Side-chain swaps in a minibinder against a RelE/ParE family toxin

The target, a RelE/ParE family toxin from a type II toxin-antitoxin system: MFRKPADGVVFADDKIEGAFNSLREDDWLKRAIQRAIDDLKINVFCGERIPKKQIPKEYIQKHGIDNLWRYSLPNAWRLIYSVIAPSNVEILAVILEYFNHKNYERRFRY

The starting binder, 69 residues long: MIRLENPNIRGDLYGVRPVPDGRVRVYFFYRTDEGIVHDRIEMPREEYERASREELKRRAAAHVNRERQ

Structure prediction before any mutation:
């Protein structure tokens, strides 16, 4: 696995960014997501790649992505992101969603 | 040939981050016959904060049209 620092870590839309910002600073989930952001800044490939054929079509359609990754959070939560190159010199980690194990299984059914 | 309809692009905005000198970089994607293209525009932070989503889409479309000639 190559290591590739992110030039930025962004949220895919205002709704999920707002949800993250509204978490209390002492919330375990806020701390966990912040750690994920810090790890992604160091290496956008720090998560686990989701095989392309397992990517739900709605992610491709809604966000215009062709790759998906998951980052394991505590308590069986998952953070879903994509690695995007918006220019020849810039790499982003784009956070699409984060949810608990139950909601994850509902989204990524086999 | 890519054609973006004013005021909308055939895609959407995603993400924004601060960059030096009080500016922000706003990211977006759009669809072409050859696939999905990702791009960005820059503006002063106060312009971003004042802009509606539709205004940002218009700026993105204008940027793409200038690049594509």
């Amino acid at each position: 696995m190559f290591r590739k620092p992110a030039d930025g870590v962004v949220f895919a839309d205002d709704k999920i960014e707002g949800a993250f910002n509204s978490l209390r600073e002492d919330d375990w989930l806020k701390r966990a997501i912040q750690r994920a952001i810090d790890d992604l800044k160091i290496n956008v490939f720090c998560g686990e790649r989701i095989p392309k054929k397992q990517i739900p079509k709605e992610y491709i359609q809604k966000h215009g992505i062709d790759n998906l990754w998951r980052y394991s959070l505590p308590n069986a939560w998952r953070l879903i992101y994509s690695v995007i190159a918006p220019s020849n010199v810039e790499i982003l980690a784009v956070i699409l969603e984060y949810f608990n194990h139950k909601n994850y299984e509902r989204r990524f059914r086999y | 040939m890519i054609r973006l309809e004013n005021p909308n692009i055939r895609g959407d905005l995603y993400g924004v981050r601060p960059v030096p000198d009080g500016r922000v970089r706003v990211y977006f994607f759009y669809r072409t016959d050859e696939g999905i293209v990702h791009d960005r525009i820059e503006m002063p932070r106060e312009e971003y904060e004042r802009a509606s989503r539709e205004e940002l889409k218009r700026r993105a479309a204008a940027h793409v049209n200038r690049e594509r000639q």

All structures here are computed, and each verdict on binding is a prediction from the modeled interface, not a measurement.

The site on the target includes hydrophobic strand residues (Val10, Ile84, Leu92 and Val94), a loop bearing Pro86, Ser87 and the acidic Glu90, and a helix end where Gln61, Lys62 and His63 lead into Gly64. The binder faces it with three strands. Each design is built on the working design, the best so far, which at first is the starting binder.

Design 1 is p.Tyr27Thr/p.Ile36Lys/p.Asp39Tyr. Binder Tyr27, on the second strand, lies against target Pro86, Glu90 and Leu92 and hydrogen-bonds to Glu90. On the third strand, Ile36 meets target Gly64 and Asp39 grazes target Pro86. With these swaps introduced, predicted affinity falls sharply, and no reliable bound arrangement emerges. Losing the ring at 27 is a plausible cause, though the swaps cannot be separated.

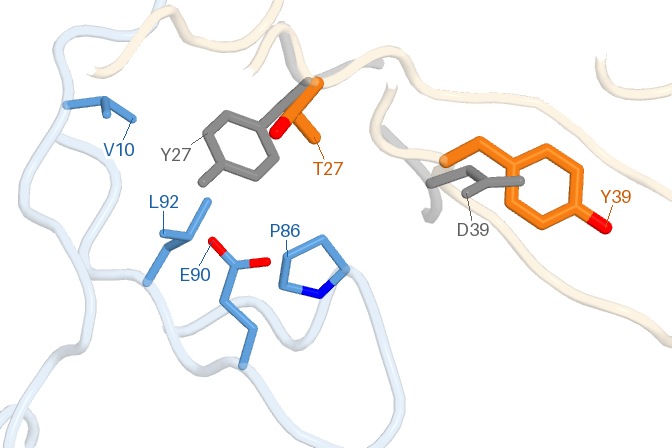
The p.Tyr27Thr/p.Asp39Tyr swaps overlaid on the earlier pose, with old side chains gray, new ones orange, and target Val10, Pro86, Glu90 and Leu92 blue. In every panel, a dashed line is a polar contact in that particular model; some don't hold up in repeat predictions, and the text doesn't count them.

Design 2, p.Tyr14Ile, replaces a first-strand tyrosine resting on target Ile84 and Val94. Of the working design and this variant, the better predicted binder is the variant, which is carried forward. Binder Ile14 keeps the Val94 contact, and binder Arg40 now meets target Pro86. A compact aliphatic side chain may suit this hydrophobic patch better than a bulky phenol.

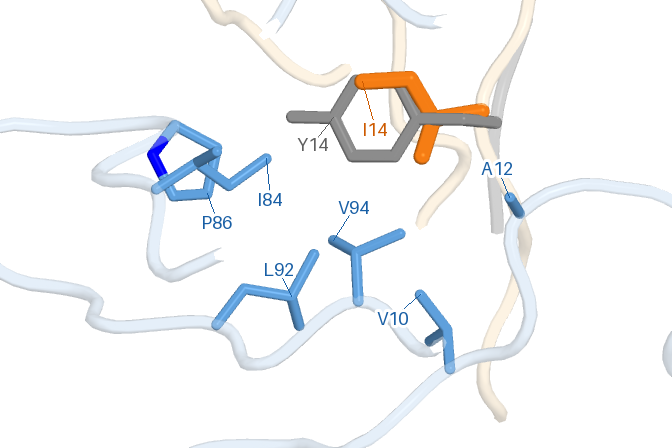
The p.Tyr14Ile swap near target Val10, Ile84 and Val94.

Design 3, p.Pro20Ala, changes a first-strand proline with no lasting target contact. The predicted outcome for binding is essentially no change, and the proline stays. Alanine makes no lasting contact either, which probably explains the indifference.

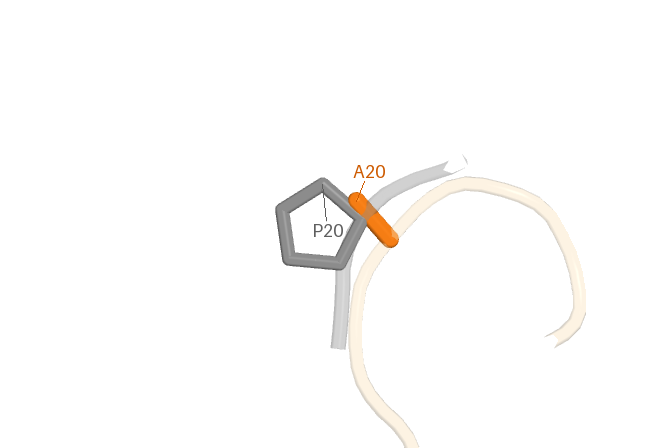
The p.Pro20Ala swap, with no target residue near enough to draw.

Design 4 is p.Tyr27Ile/p.Arg40His. Binder Tyr27 by now also touches target Val10, while Arg40, on the third strand, leans on target Pro86 and Ser87. The pair is predicted to weaken binding greatly, and the binder cannot be placed with confidence. Both side chains get shorter, which may cost the hold on the target's Pro86 loop.

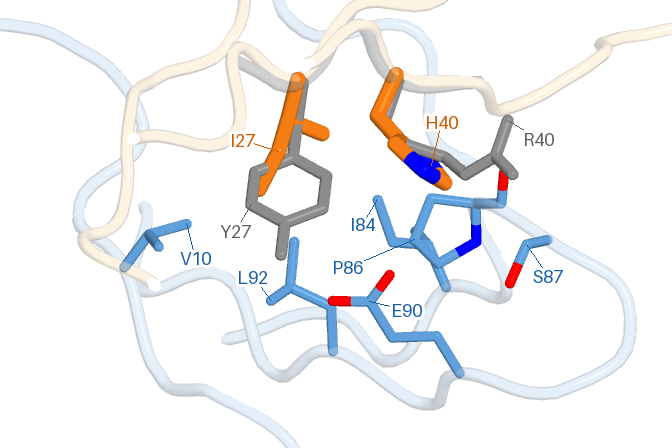
The p.Tyr27Ile/p.Arg40His swaps on the earlier pose, near target Pro86, Ser87 and Glu90.

Design 5 is p.Leu13Tyr/p.Tyr27Trp/p.Phe29Leu. In the binder, Leu13 has no consistent partner, Tyr27 bonds to target Glu90, and second-strand Phe29 covers target Lys62, His63 and Gly64. With these swaps in place, expected affinity drops steeply, leaving no trustworthy complex. Keeping an aromatic ring at 27 is not enough in this combination, although the smaller residue at 29 could equally be responsible.

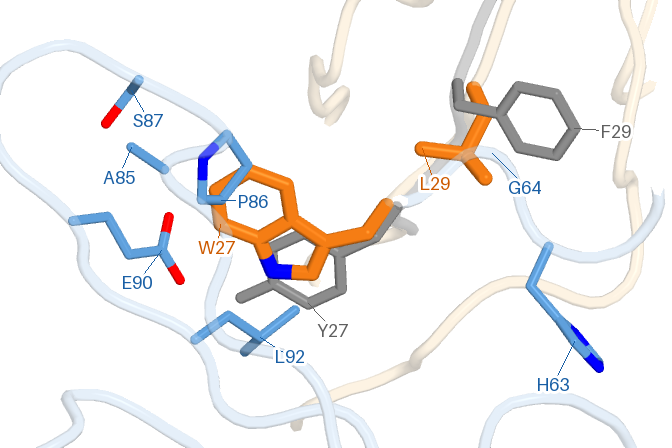
The p.Tyr27Trp/p.Phe29Leu swaps on the earlier pose, near target His63, Gly64, Pro86 and Glu90.

Design 6 is p.Arg17Met/p.Phe29Tyr/p.Ile36Leu. First-strand Arg17 hydrogen-bonds to the target's Asp7 backbone, touches its Gly8 and Val10, and forms a salt bridge with its Glu90. Binder Phe29 and Ile36 sit at the target's helix end. Between this variant and the working design, the prediction favors the working design. Binder Met17 keeps the packing but loses the polar bonds, Tyr29 touches target His63 and Gly64, and Leu36 adds target Ile65. Binder Arg40 trades its packing for a salt bridge to target Glu90. Methionine's lack of charge and hydrogen-bond donors is a likely, unproven cause.

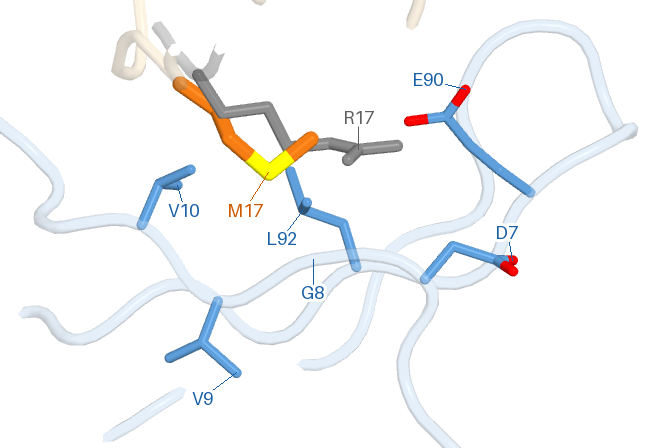
The p.Arg17Met swap near target Asp7, Gly8, Val10 and Glu90.

Design 7 is p.Ile14Leu/p.Arg25Tyr. Binder Ile14 touches target Val94, and second-strand Arg25 pairs its charge with target Glu90. The computed result for binding is an improvement, and both swaps join the working design. Binder Leu14 adds target His63, while Tyr25 only brushes Glu90. On the third strand, His38 and Asp39 gain hydrogen bonds to target Ser87, and Arg40 shifts onto target Glu90. Leucine's different branching may fit better, and Arg40 may cover for the lost charge, but neither swap can claim the gain alone.

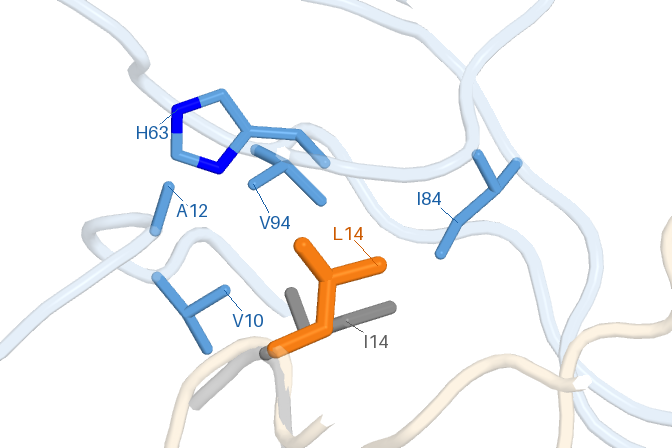
The p.Ile14Leu swap near target Ala12, His63 and Val94.

Design 8, p.Phe29Arg, replaces the ring lying over target Lys62, His63 and Gly64. It severely weakens modeled binding, and no dependable pose is found. A flexible, charged chain is probably a poor substitute for a flat ring against this helix end.

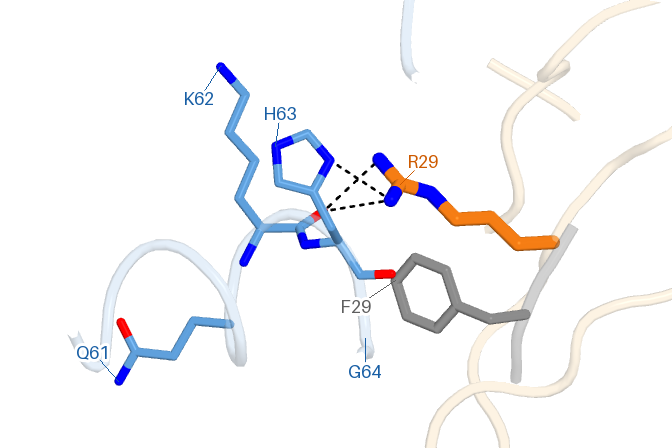
The p.Phe29Arg swap near target Gln61, Lys62, His63 and Gly64.

Design 9 is p.Leu13Tyr/p.Arg17His/p.His38Lys. Binder Leu13 skims target Ala12, and binder Arg17 links target Asp7 and Glu90. Binder His38 hydrogen-bonds to the backbone of target Gly64 and Ser87 and rests on Ile84 and Pro86. With all three introduced, predicted affinity plunges, and the binder's placement becomes uncertain. Disturbing two hydrogen-bonding positions at once may be more than the interface tolerates.

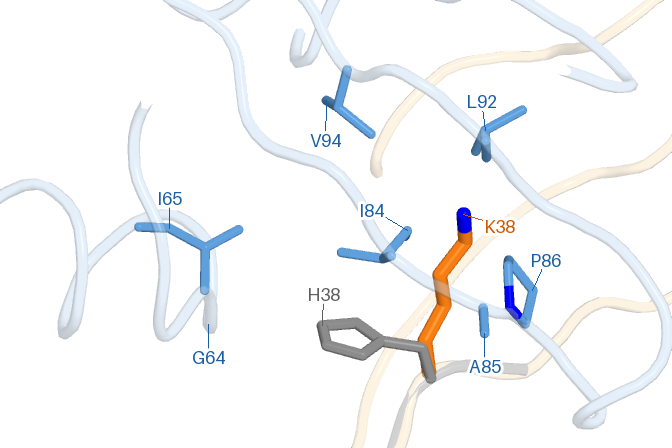
The p.His38Lys swap on the earlier pose, near target Gly64, Ile84 and Pro86.

Design 10 makes p.Phe29Leu alone, at the ring covering target Lys62 through Gly64. Of the two designs, the working one is by far the better predicted binder. The variant has no convincing docked position. Since leucine is also hydrophobic, the ring's breadth and flatness seem to matter.

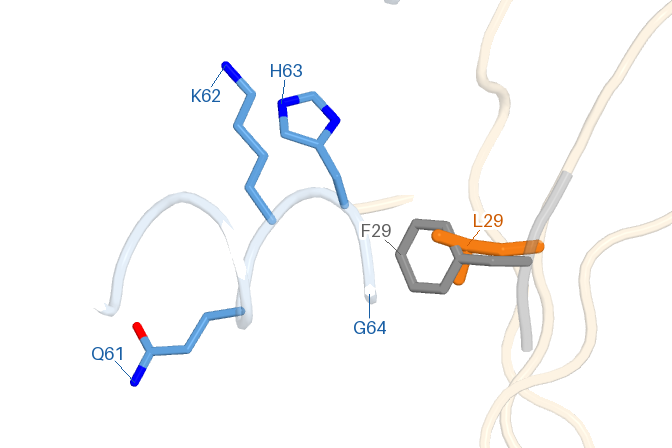
The p.Phe29Leu swap near target Lys62, His63 and Gly64.

Design 11 is p.Val16Ala/p.Tyr27Ile/p.Arg31Ile. In the binder, Val16 lightly touches target Val10 and Glu17, Tyr27 spans target Val10, Pro86, Glu90 and Leu92, and Arg31 hydrogen-bonds to the backbone of target Ile60 and Gln61. The expected effect on binding is a loss. Binder Ile27 retains only Pro86 and Leu92, and Ile31 finds no regular partner. Extra packing by binder Arg17, Tyr25 and Ile36 apparently fails to repay the missing hydrogen bonds.

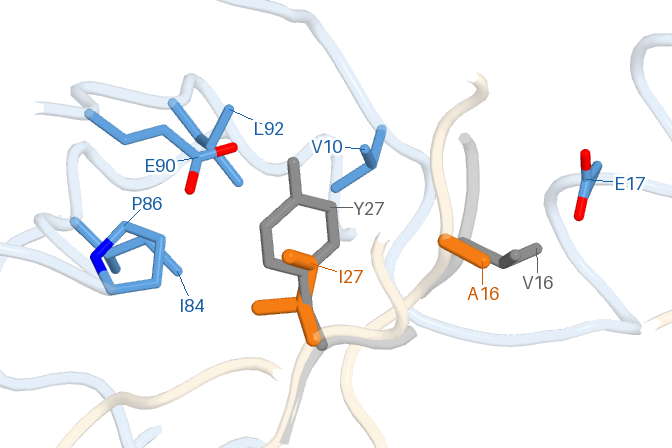
The p.Val16Ala/p.Tyr27Ile swaps near target Val10, Glu17, Pro86, Glu90 and Leu92.

Design 12, p.Arg40His, changes an arginine that now forms a salt bridge with target Glu90. The swap weakens predicted binding. Binder His40 hydrogen-bonds to target Ser87 and Glu90, but histidine is mostly neutral, so the charge pairing is probably what is missed.

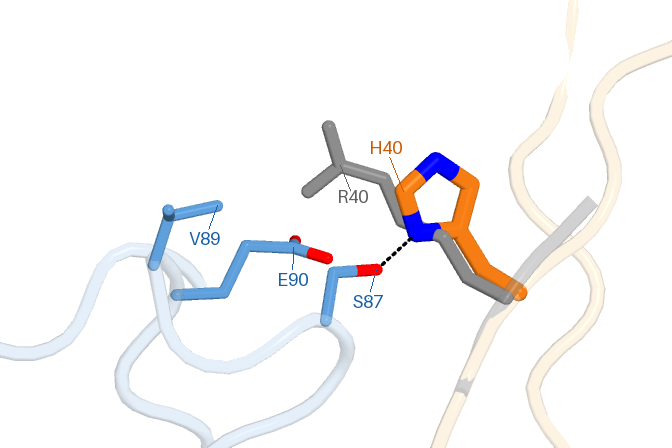
The p.Arg40His swap near target Ser87, Val89 and Glu90.

Design 13 is p.Leu13Val/p.Tyr27Leu. Binder Leu13 just reaches target Ala12, while Tyr27 supplies its broad packing and its bond to target Glu90. With this pair introduced, computed affinity falls a long way. Binder Val13 has no persistent contact, and Leu27 touches only target Leu92. Binder Arg17 trades target Gly8 for Leu92, and His38 leaves target Pro86. As position 13 is peripheral, the missing tyrosine is the likelier cause.

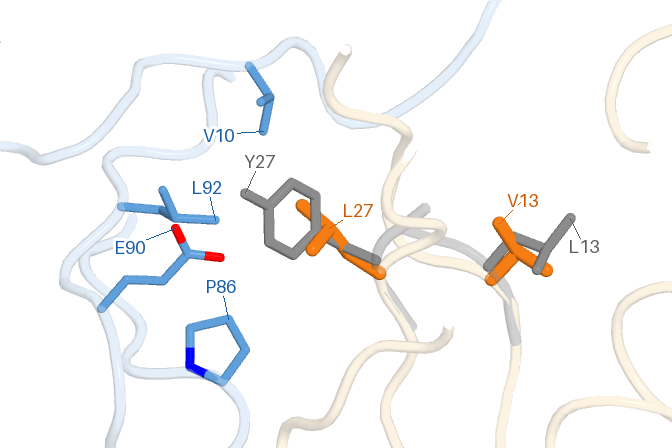
The p.Leu13Val/p.Tyr27Leu swaps with target Val10, Pro86, Glu90 and Leu92.

Design 14 is p.Ile2Glu/p.Val16Ala/p.Phe29Trp. Binder Ile2, in a loop, has no stable target contact, Val16 is marginal, and Phe29 covers the target's helix end. Set against the working design, the variant is the better predicted binder, so all three swaps are kept. Binder Trp29 lies on target His63 and Gly64 and hydrogen-bonds to the His63 backbone, while Glu2 and Ala16 contribute little contact. Binder Arg40 gains a bond to target Ser87, although Arg31 loses its backbone bonds and His38 leaves target Pro86. An indole offers both a flat face and an NH donor, an appealing explanation that this combined change cannot prove.

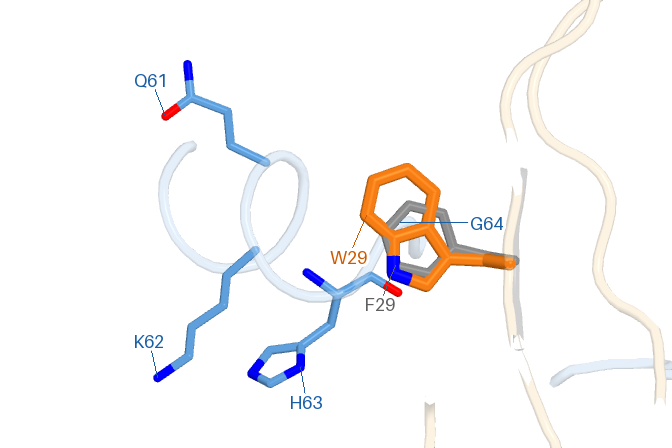
The p.Phe29Trp swap near target Lys62, His63 and Gly64.

Design 15, p.His38Tyr, replaces a histidine that bonds to the target's Gly64 backbone and touches its Ile84. The predicted consequence for binding is a loss. Binder Tyr38 keeps those contacts and adds packing against target Gly64 and Pro86, but binder Leu14 loses a contact with target Ala12, and Arg40 its bond to target Ser87. The larger ring may nudge the rest of the binder out of position.

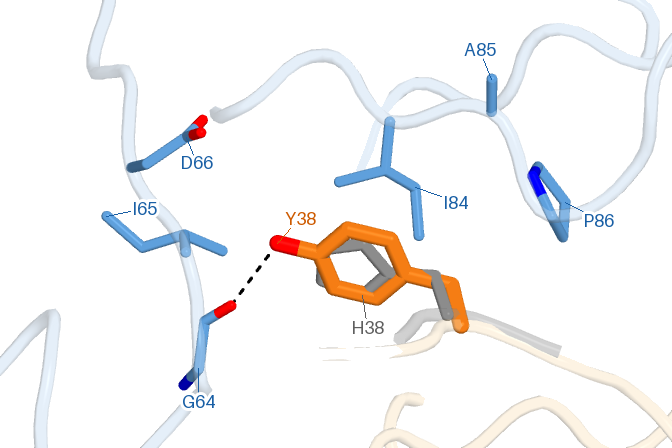
The p.His38Tyr swap near target Gly64, Ile84 and Pro86.

Design 16, p.Trp29Leu, exchanges the indole that sits on target His63 and Gly64. It is expected to weaken binding greatly. Binder Leu29 touches only His63, without the hydrogen bond, and new bonds from binder His38 and Asp39 do not compensate. Again the helix end seems to need a broad ring.

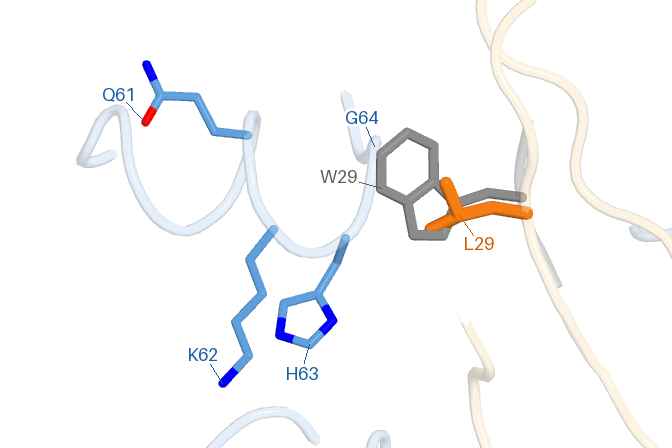
The p.Trp29Leu swap near target Lys62, His63 and Gly64.

Design 17, p.Ile36Leu, alters the third-strand residue resting on target Gly64. With leucine introduced, predicted affinity holds about steady, so isoleucine stays. Binder Leu36 also reaches target Ile65 and Asp66, and Arg31 regains its bond to target Ile60. The contacts do not explain why this brings no gain.

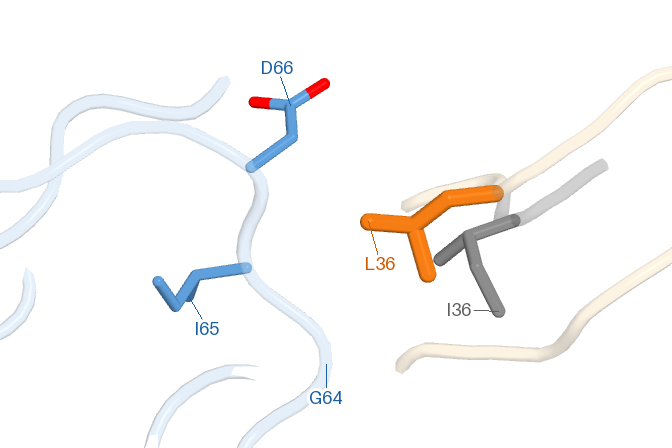
The p.Ile36Leu swap near target Gly64, Ile65 and Asp66.

Design 18, p.Tyr27Arg, replaces the ring among target Val10, Pro86, Glu90 and Leu92. Of the variant and the working design, the latter is predicted to bind far better, and the variant yields no credible complex. Arginine could in principle pair with Glu90, but the surrounding hydrophobic surface probably suits a ring much more than a charge.

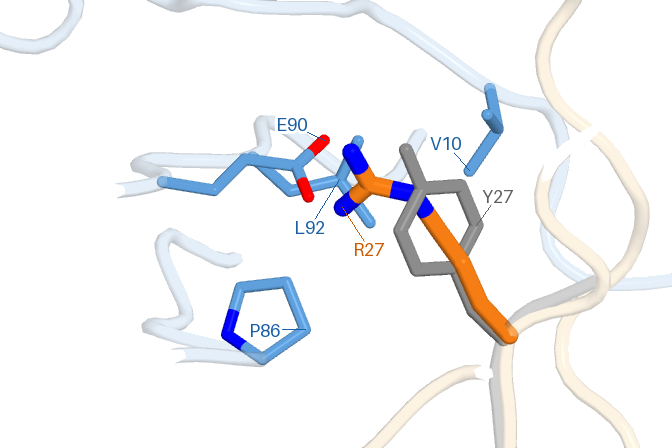
The p.Tyr27Arg swap on the earlier pose, near target Val10, Pro86, Glu90 and Leu92.

Design 19, p.His38Thr, changes the histidine bridging target Gly64 and Ile84. The modeled outcome for binding is a loss. Binder Thr38 keeps Ile84, and both its backbone and binder Asp39 bond to target Ser87. However, the Gly64 bond disappears, and binder Leu14 and Arg40 lose the same contacts as in design 15. Threonine is probably too short to do histidine's job.

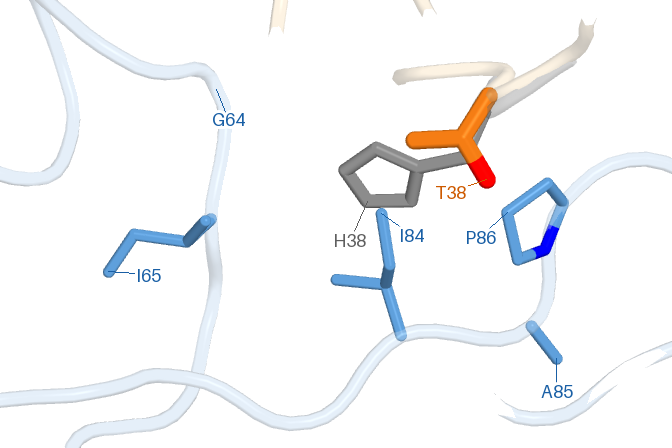
The p.His38Thr swap near target Gly64, Ile84 and Pro86.

The best overall is design 14, which carries p.Ile2Glu/p.Tyr14Leu/p.Val16Ala/p.Arg25Tyr/p.Phe29Trp relative to the start. It is predicted to bind far better than the starting binder, through a confidently modeled interface.

Its sequence: MERLENPNIRGDLLGARPVPDGRVYVYFWYRTDEGIVHDRIEMPREEYERASREELKRRAAAHVNRERQ

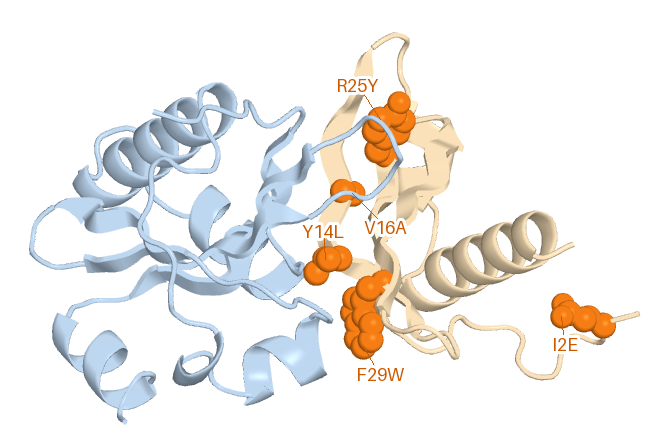
The whole final complex, with the target pale blue, the binder pale orange, and side chains that differ from the start as orange spheres.

Against this target, the predictions favor two aromatic anchors on the binder's second strand. Tyr27 covers target Val10, Pro86 and Leu92 while bonding to Glu90, and every design lacking it fares worse, though only arginine is tried there alone. Position 29 needs a broad ring over target His63 and Gly64, with tryptophan present in the best design.

Around these anchors, the predictions favor an aliphatic residue at binder position 14 against target Val94, histidine at 38 for the target's Gly64 backbone, and arginine at 40, and probably at 17, for target Glu90. Binder position 36 accepts isoleucine or leucine, and 20 accepts proline or alanine. The choices to avoid are leucine or arginine at 29, removing the tyrosine at 27, tyrosine or threonine at 38, and giving up the charge at 40. Added contacts alone do not ensure better predicted binding, so judge each swap by what happens across the whole interface.